The nanobody covered a helical face of the lysozyme inhibitor LprI-like N-terminal domain-containing protein from Acetobacter, a surface mixing acidic, basic and amide side chains with exposed hydrophobic ones. All structures were models, and each gain, loss or preservation of binding was computed rather than measured.

Target sequence: MDAAGGVDPAMIECGGQELERRNADLNRAYKALSTKVVRGEVLAHLRTSERSWMKFRDDECDLIGAAYGDGSLTKILFQQCLIDATKTRTKTLENYLQQPDFSQP

Starting nanobody: QVQLQESGGGLVQAGGSLRLSCAASGRTSSIKAMGWFRQAPGKEREFVAAVIFNYDLTYYADSVKGRFTISRDNAKNTVFLQMNSLKPEDTAVYYCAGAESTGSIFQVLGYNYWGKGTQVTVSS

Backbone model:
């Protein structure tokens, strides 16, 4: 483990790669859902929901920073929070994709 | 109500270096991340690098890792891209972008504000 009292650069790099992959998953799910939604009012709500969720995620992961201070471990925890929240949101959007009501004209 | 202005582009020999700057002005307190994208002729705009302002977490496209470094002047809302060991395939218009969220910093859709771009040309 990190016995030197600092953040292991390899852990940040691995977390960054994971975050990039999870963001790509989310983007794919969001694009697929946005393409299936033909009614403008539903699409407007989808966009608003996603922006609200992004702000919520930022605020929630900032809670990690406030709780743990400015230590180098906090970078890892903040990054992991982003990863976990993104995975959860992707699952939610994928569940919406399985609902035929979102694609109704 | 955020304006982004890139500078530092130009012509450089392969193997050389350039440093791009991006200054943000206006209502900048809403910006949580800044990034660099590039667009070569006939291609889509692609991610190059980004920094999330919380904890200065930095991210890079695989094609530039080890050669490019993104950094930020904490006091001046200015982000830099140090580009070393430049290759002809790095030739593109480079765009600075600002995001109000850290949600999708790897994709164009994740950014709310865009600069006009600066040309980087790497000759062989």
């Amino acid at each position: 483990m990190d016995a030197a009292g600092g953040v292991d650069p390899a852990m940040i790099e691995c977390g960054g790669q994971e975050l990039e992959r999870r963001n790509a998953d989310l983007n794919r799910a969001y694009k697929a859902l946005s393409t299936k939604v033909v009614r403008g009012e539903v699409l407007a709500h989808l966009r608003t929901s996603e922006r609200s969720w992004m702000k919520f995620r930022d605020d929630e992961c900032d809670l990690i920073g406030a709780a743990y201070g400015d230590g180098s471990l906090t970078k890892i925890l903040f990054q992991q929070c982003l990863i976990d929240a993104t995975k959860t949101r992707t699952k939610t959007l994928e569940n919406y994709l399985q609902q035929p009501d979102f694609s109704q004209p | 109500q955020v304006q982004l202005q890139e500078s530092g582009g130009g012509l450089v020999q392969a193997g050389g270096s350039l440093r791009l700057s991006c200054a943000a002005s206006g209502r900048t307190s809403s910006i949580k991340a800044m990034g660099w994208f590039r667009q070569a002729p006939g291609k889509e705009r692609e991610f190059v690098a980004a920094v999330i302002f919380n904890y200065d977490l930095t991210y890079y496209a695989d094609s530039v890792k080890g050669r490019f470094t993104i950094s930020r002047d904490n006091a001046k809302n200015t982000v830099f891209l140090q580009m070393n060991s430049l290759k002809p395939e790095d030739t593109a218009v480079y765009y600075c972008a600002g995001a109000e969220s850290t949600g999708s910093i790897f994709q164009v859709l994740g950014y709310n504000y865009w600069g006009k771009g600066t040309q980087v040309t790497v000759s062989s």

Numbering ran sequentially along each chain, without an antibody scheme. At the start, the nanobody's CDR2 loop lay against target T74, K75 and F78, with its Y59 reaching G16, L19 and Q79. CDR3 hydrogen bonded to target N23, R57 and D58, and its F106 rested on L19, E20 and N23. Every substitution was made in the nanobody, and each trial was compared with the parent sequence, the best design up to that point.

The first trial changed S to Q at position 104 in CDR3, and predicted affinity increased. The serine had only grazed target N23 and R57, while glutamine brushed N23, L26, N27 and M54. Nanobody Q107 lost its contact with N27. These light contacts did not clearly explain the gain, but Q104 entered the parent sequence.

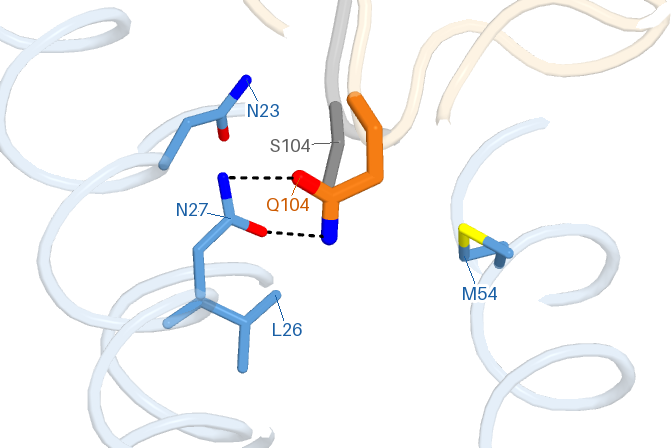
S to Q at position 104, with the old side chain gray, the new one orange, and target N23, L26, N27 and M54 blue. Dashes in these pictures mark polar contacts in a single prediction; some don't hold up in repeat predictions, and the text doesn't count them.

Changing G to R at position 103 together with F to H at position 106 was predicted to diminish binding sharply. G103 had made a backbone hydrogen bond to target N23, and F106 had covered L19, E20 and N23. The variant could not be placed reliably and was dropped. Crowding by arginine or the loss of a hydrophobic ring could have been responsible.

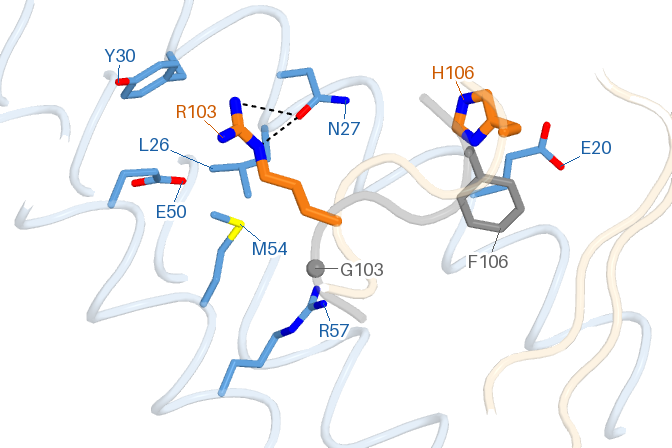
G to R at position 103 and F to H at position 106, near target E20, N27, M54 and R57.

With T to A at position 102, the modelled interface improved. Threonine had hydrogen bonded to target R57 and D58 through both side chain and backbone; alanine kept only the backbone bond to D58. However, nanobody S101 gained a bond to R57 and I52 met target F78, so neighbors may have compensated for the missing hydroxyl. A102 was retained.

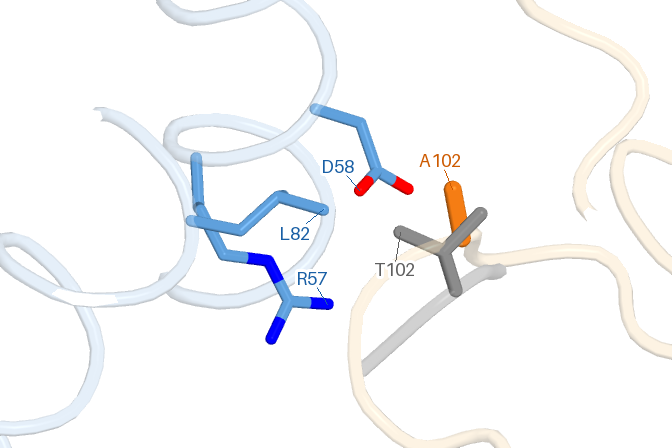
T to A at position 102, beside target R57, D58 and L82.

Next came Q to S at position 104, restoring the original residue, and predicted affinity increased. Both glutamine and serine hydrogen bonded to target R57 in this background, but with serine the backbones of nanobody I105 and F106 bonded to N23, and S101 settled against M54. The preference at 104 apparently depended on its surroundings, since position 102 had changed in between. Serine was carried forward.

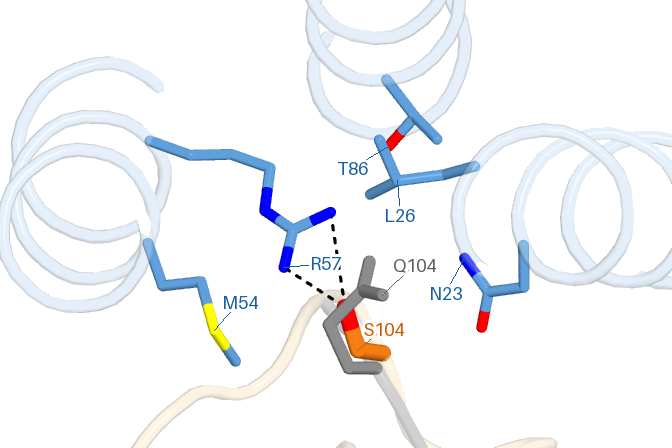
Q to S at position 104, among target N23, L26, M54 and R57.

Replacing S with G at position 101 was predicted to boost binding. Serine's contact with target M54 and hydrogen bond to D58 gave way to a faint touch on D58, and the nanobody shifted. Its K32 formed a salt bridge with target D62, the Y55 backbone bonded to K75, and L57 moved from I12 to Q79, while N54 let go of D62 and F78. Glycine's flexibility may have allowed this new seating, and it joined the parent sequence.

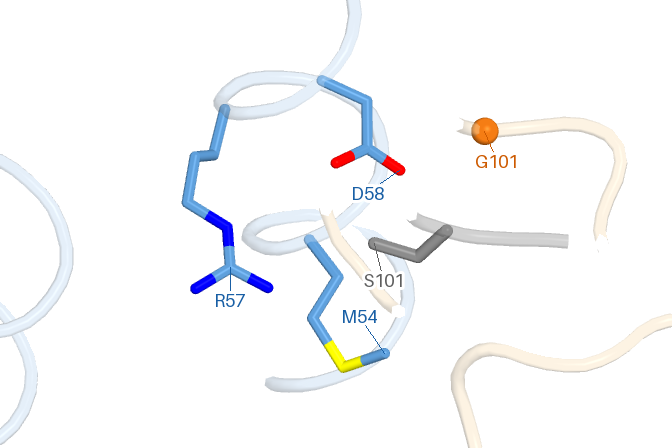
S to G at position 101, next to target M54, R57 and D58.

When S was changed to F at position 104, the modelled interface deteriorated badly. Serine had by now been holding target D58 through both its hydroxyl and its backbone. Phenylalanine lay against N23, L26 and N27 instead, and the pose moved, separating nanobody L57 from Q79 and Y59 from L19. The ring probably could not make up for the lost polar anchor, so serine stayed.

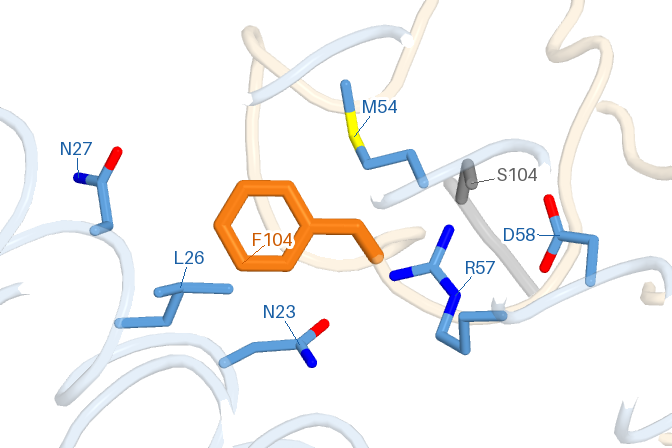
S to F at position 104, with target N23, L26, N27 and D58.

The substitution of S to R at position 104 decreased predicted affinity steeply. Arginine hydrogen bonded to target N27 rather than pairing with the acidic D58 that serine had held. The nanobody again shifted, and its Y59 left L19 and E20. Arginine was rejected; in this background, the site seemed too tight for a large residue to keep the D58 bonds.

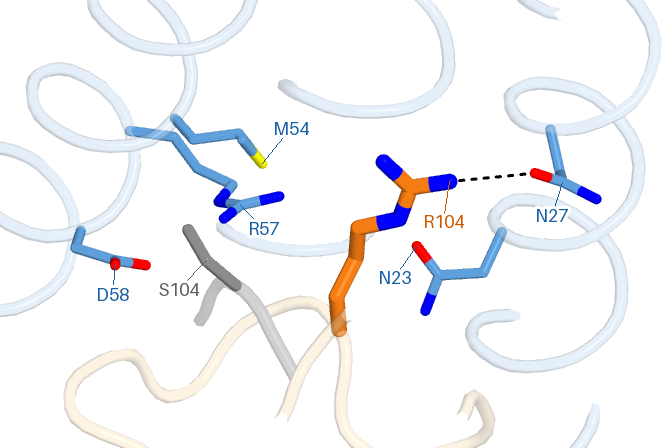
S to R at position 104, with target N23, N27, R57 and D58.

In CDR2, N to D at position 54 left predicted affinity about the same. Neither residue made a lasting target contact in the current pose, which probably explained why the added charge mattered little. Nanobody Y55 lost some contact with target K75, and the parent sequence kept asparagine.

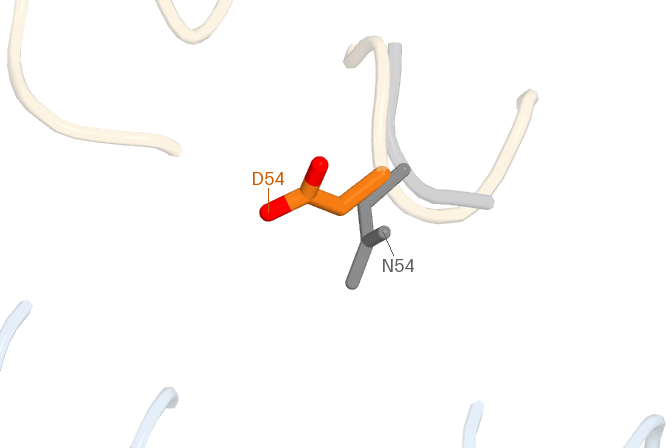
N to D at position 54, with no target residue close enough to be drawn.

Pairing Y to R at position 59 with G to S at position 101 was predicted to diminish binding greatly. The CDR2 tyrosine had spread over target G16, L19 and E20 and hydrogen bonded to Q79, whereas G101 had only skimmed D58. No dependable pose emerged, and the pair was discarded. Losing the tyrosine was a plausible cause, but the trial also undid the earlier favorable glycine.

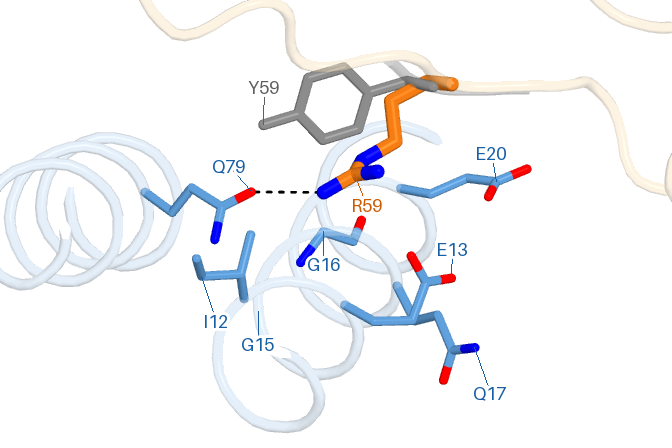
Y to R at position 59, near target E13, G16, E20 and Q79.

After F to K at position 106 in CDR3, predicted affinity decreased markedly. Phenylalanine had covered target L19, E20 and N23, with a backbone bond to N27. Lysine touched only E20, forming a salt bridge, and in the shifted pose nanobody Y59 lost L19 and E20. A charge pair was apparently a poor exchange for broad aromatic contact, and F106 remained.

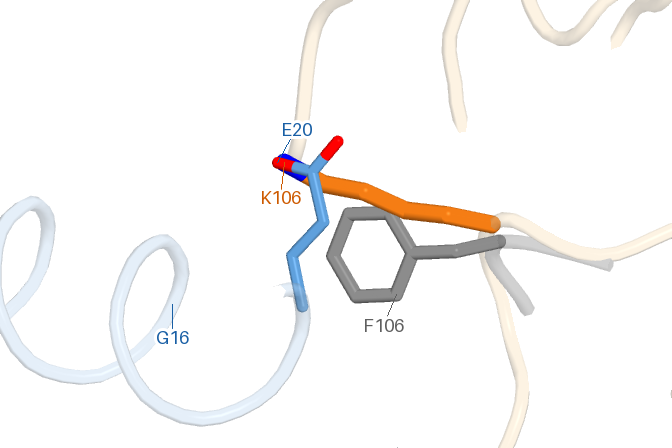
F to K at position 106, with target G16 and E20 and the old binder laid onto the new pose.

A trial combining Y to S at position 59 and G to H at position 110 made the modelled interface deteriorate severely. Serine removed the ring that had spanned target G16, L19 and E20 and bonded to Q79, while histidine added bulk where CDR3 had lightly touched M54. The model found no convincing placement, and neither substitution could be blamed alone. Both were set aside.

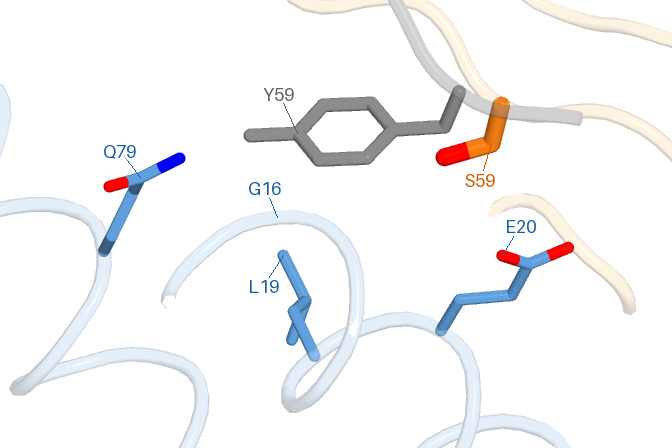
Y to S at position 59, facing target G16, L19, E20 and Q79.

Exchanging L for Q at position 109 in CDR3 was predicted to diminish binding substantially. Leucine had nestled against target Y30, E50 and M54; glutamine merely brushed N27 and K31. The pose changed, costing CDR2 contacts with K75, Q79 and L19. A polar amide presumably suited the tyrosine and methionine surface less well, so leucine was kept.

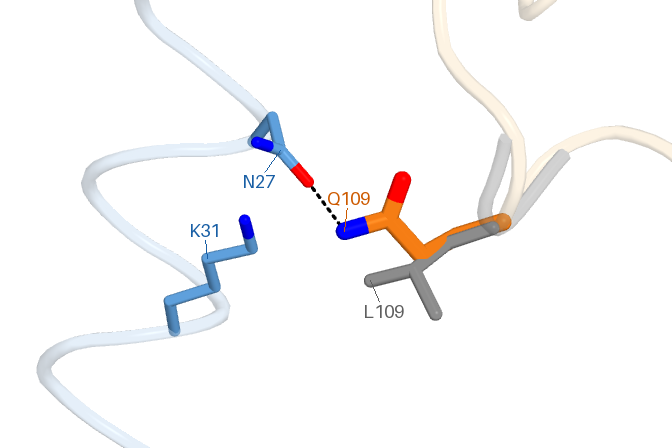
L to Q at position 109, with target N27 and K31 and the old binder laid onto the new pose.

With Y to M at position 55 and L to K at position 57, both in CDR2, predicted affinity decreased by a wide margin. Methionine still touched target K75 and F78 and added Q79, but the backbone bond to K75 disappeared. Lysine abandoned leucine's contacts with K75 and Q79 for a salt bridge to E13. Nanobody Y59 also lost its bond to Q79, and Y60 its backbone bond to E20. The pair seemed to unsettle the loop and was not adopted.

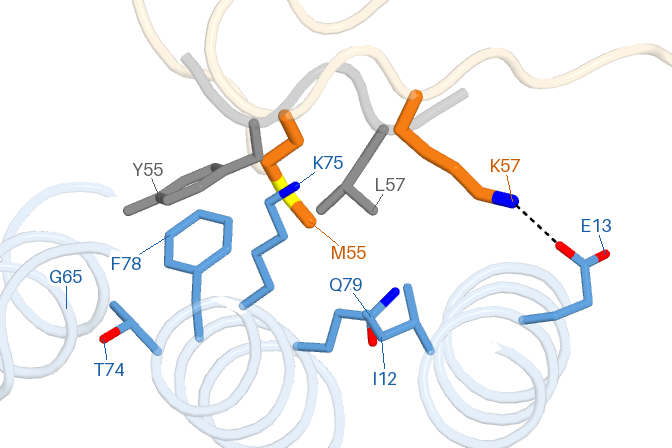
Y to M at position 55 and L to K at position 57, near target E13, K75, F78 and Q79.

In CDR3, E to K at position 100 was tried with A to R at position 102, and the modelled interface improved. Neither residue at 100 contacted the target steadily. Alanine had only grazed target D58, D62 and F78, whereas arginine lay against F78 and formed a salt bridge with D62, which nanobody K32 released. Arginine's long stem and charged tip suited these aromatic and acidic neighbors, although its contribution was not isolated from that of K100. Both substitutions were kept.

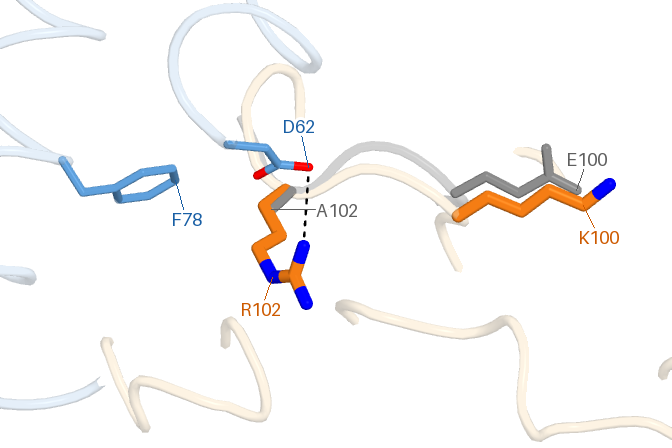
A to R at position 102 and E to K at position 100, with target D62 and F78.

Changing G to V at position 103 was predicted to diminish binding strongly. Glycine's backbone had hydrogen bonded to target R57 and D58, and the valine variant had no trustworthy pose. As may have happened with arginine here, a side chain probably obstructed the close approach of the backbone. Glycine stayed.

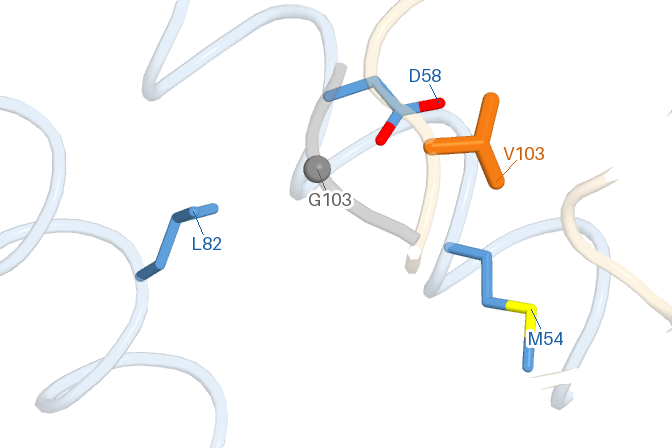
G to V at position 103, near target M54, D58 and L82, with the variant laid onto the earlier design's pose.

With L to W at position 57, predicted affinity decreased sharply. Tryptophan kept leucine's contacts with target K75 and Q79 and added I12 and F78. Yet nanobody I52 lost F78, and Y55 lost both T74 and its backbone bond to K75. The larger ring appeared to displace its neighbors, and it was rejected.

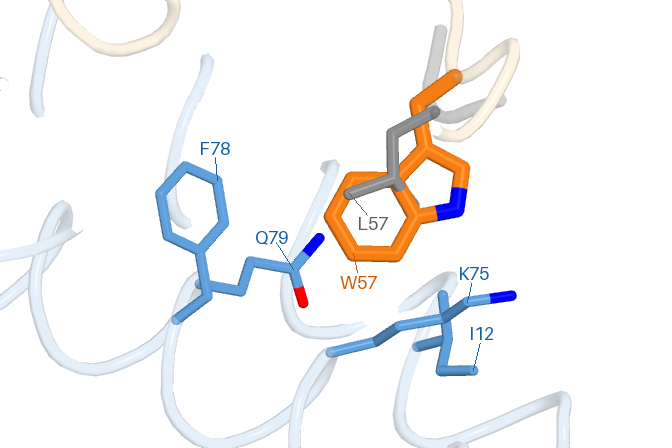
L to W at position 57, against target I12, K75, F78 and Q79.

The best design overall carried K100, G101 and R102 in place of E100, S101 and T102. Its predicted affinity was far higher than that of the start, and its interface was modelled with confidence.

Final nanobody: QVQLQESGGGLVQAGGSLRLSCAASGRTSSIKAMGWFRQAPGKEREFVAAVIFNYDLTYYADSVKGRFTISRDNAKNTVFLQMNSLKPEDTAVYYCAGAKGRGSIFQVLGYNYWGKGTQVTVSS

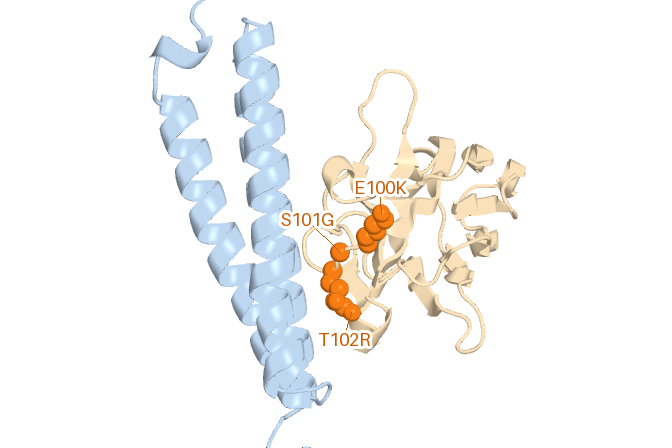
The final complex, with the target pale blue, the nanobody pale orange, and side chains differing from the start as orange spheres.

The predictions favored a compact CDR3 segment against target R57 and D58, with glycine at nanobody positions 101 and 103 and, in the later pose, a small hydrogen-bonding serine at 104. Arginine at 102, tested alongside lysine at 100, served target D62 and F78. Hydrophobic contact carried much of the rest: aromatic F106 and Y59 over target L19 and E20, with Y59 also bonding to Q79; leucine at 109 against M54; and I52, Y55 and a moderately sized L57 around K75, F78 and Q79. Nanobody Q107 supplied hydrogen bonds to target N23, N27 and R57, though it was never varied. The models argued against side chains at 103, bulky residues at 104 or 57, a polar replacement at 109, and trading hydrophobic contacts for salt bridges to target E13 or E20.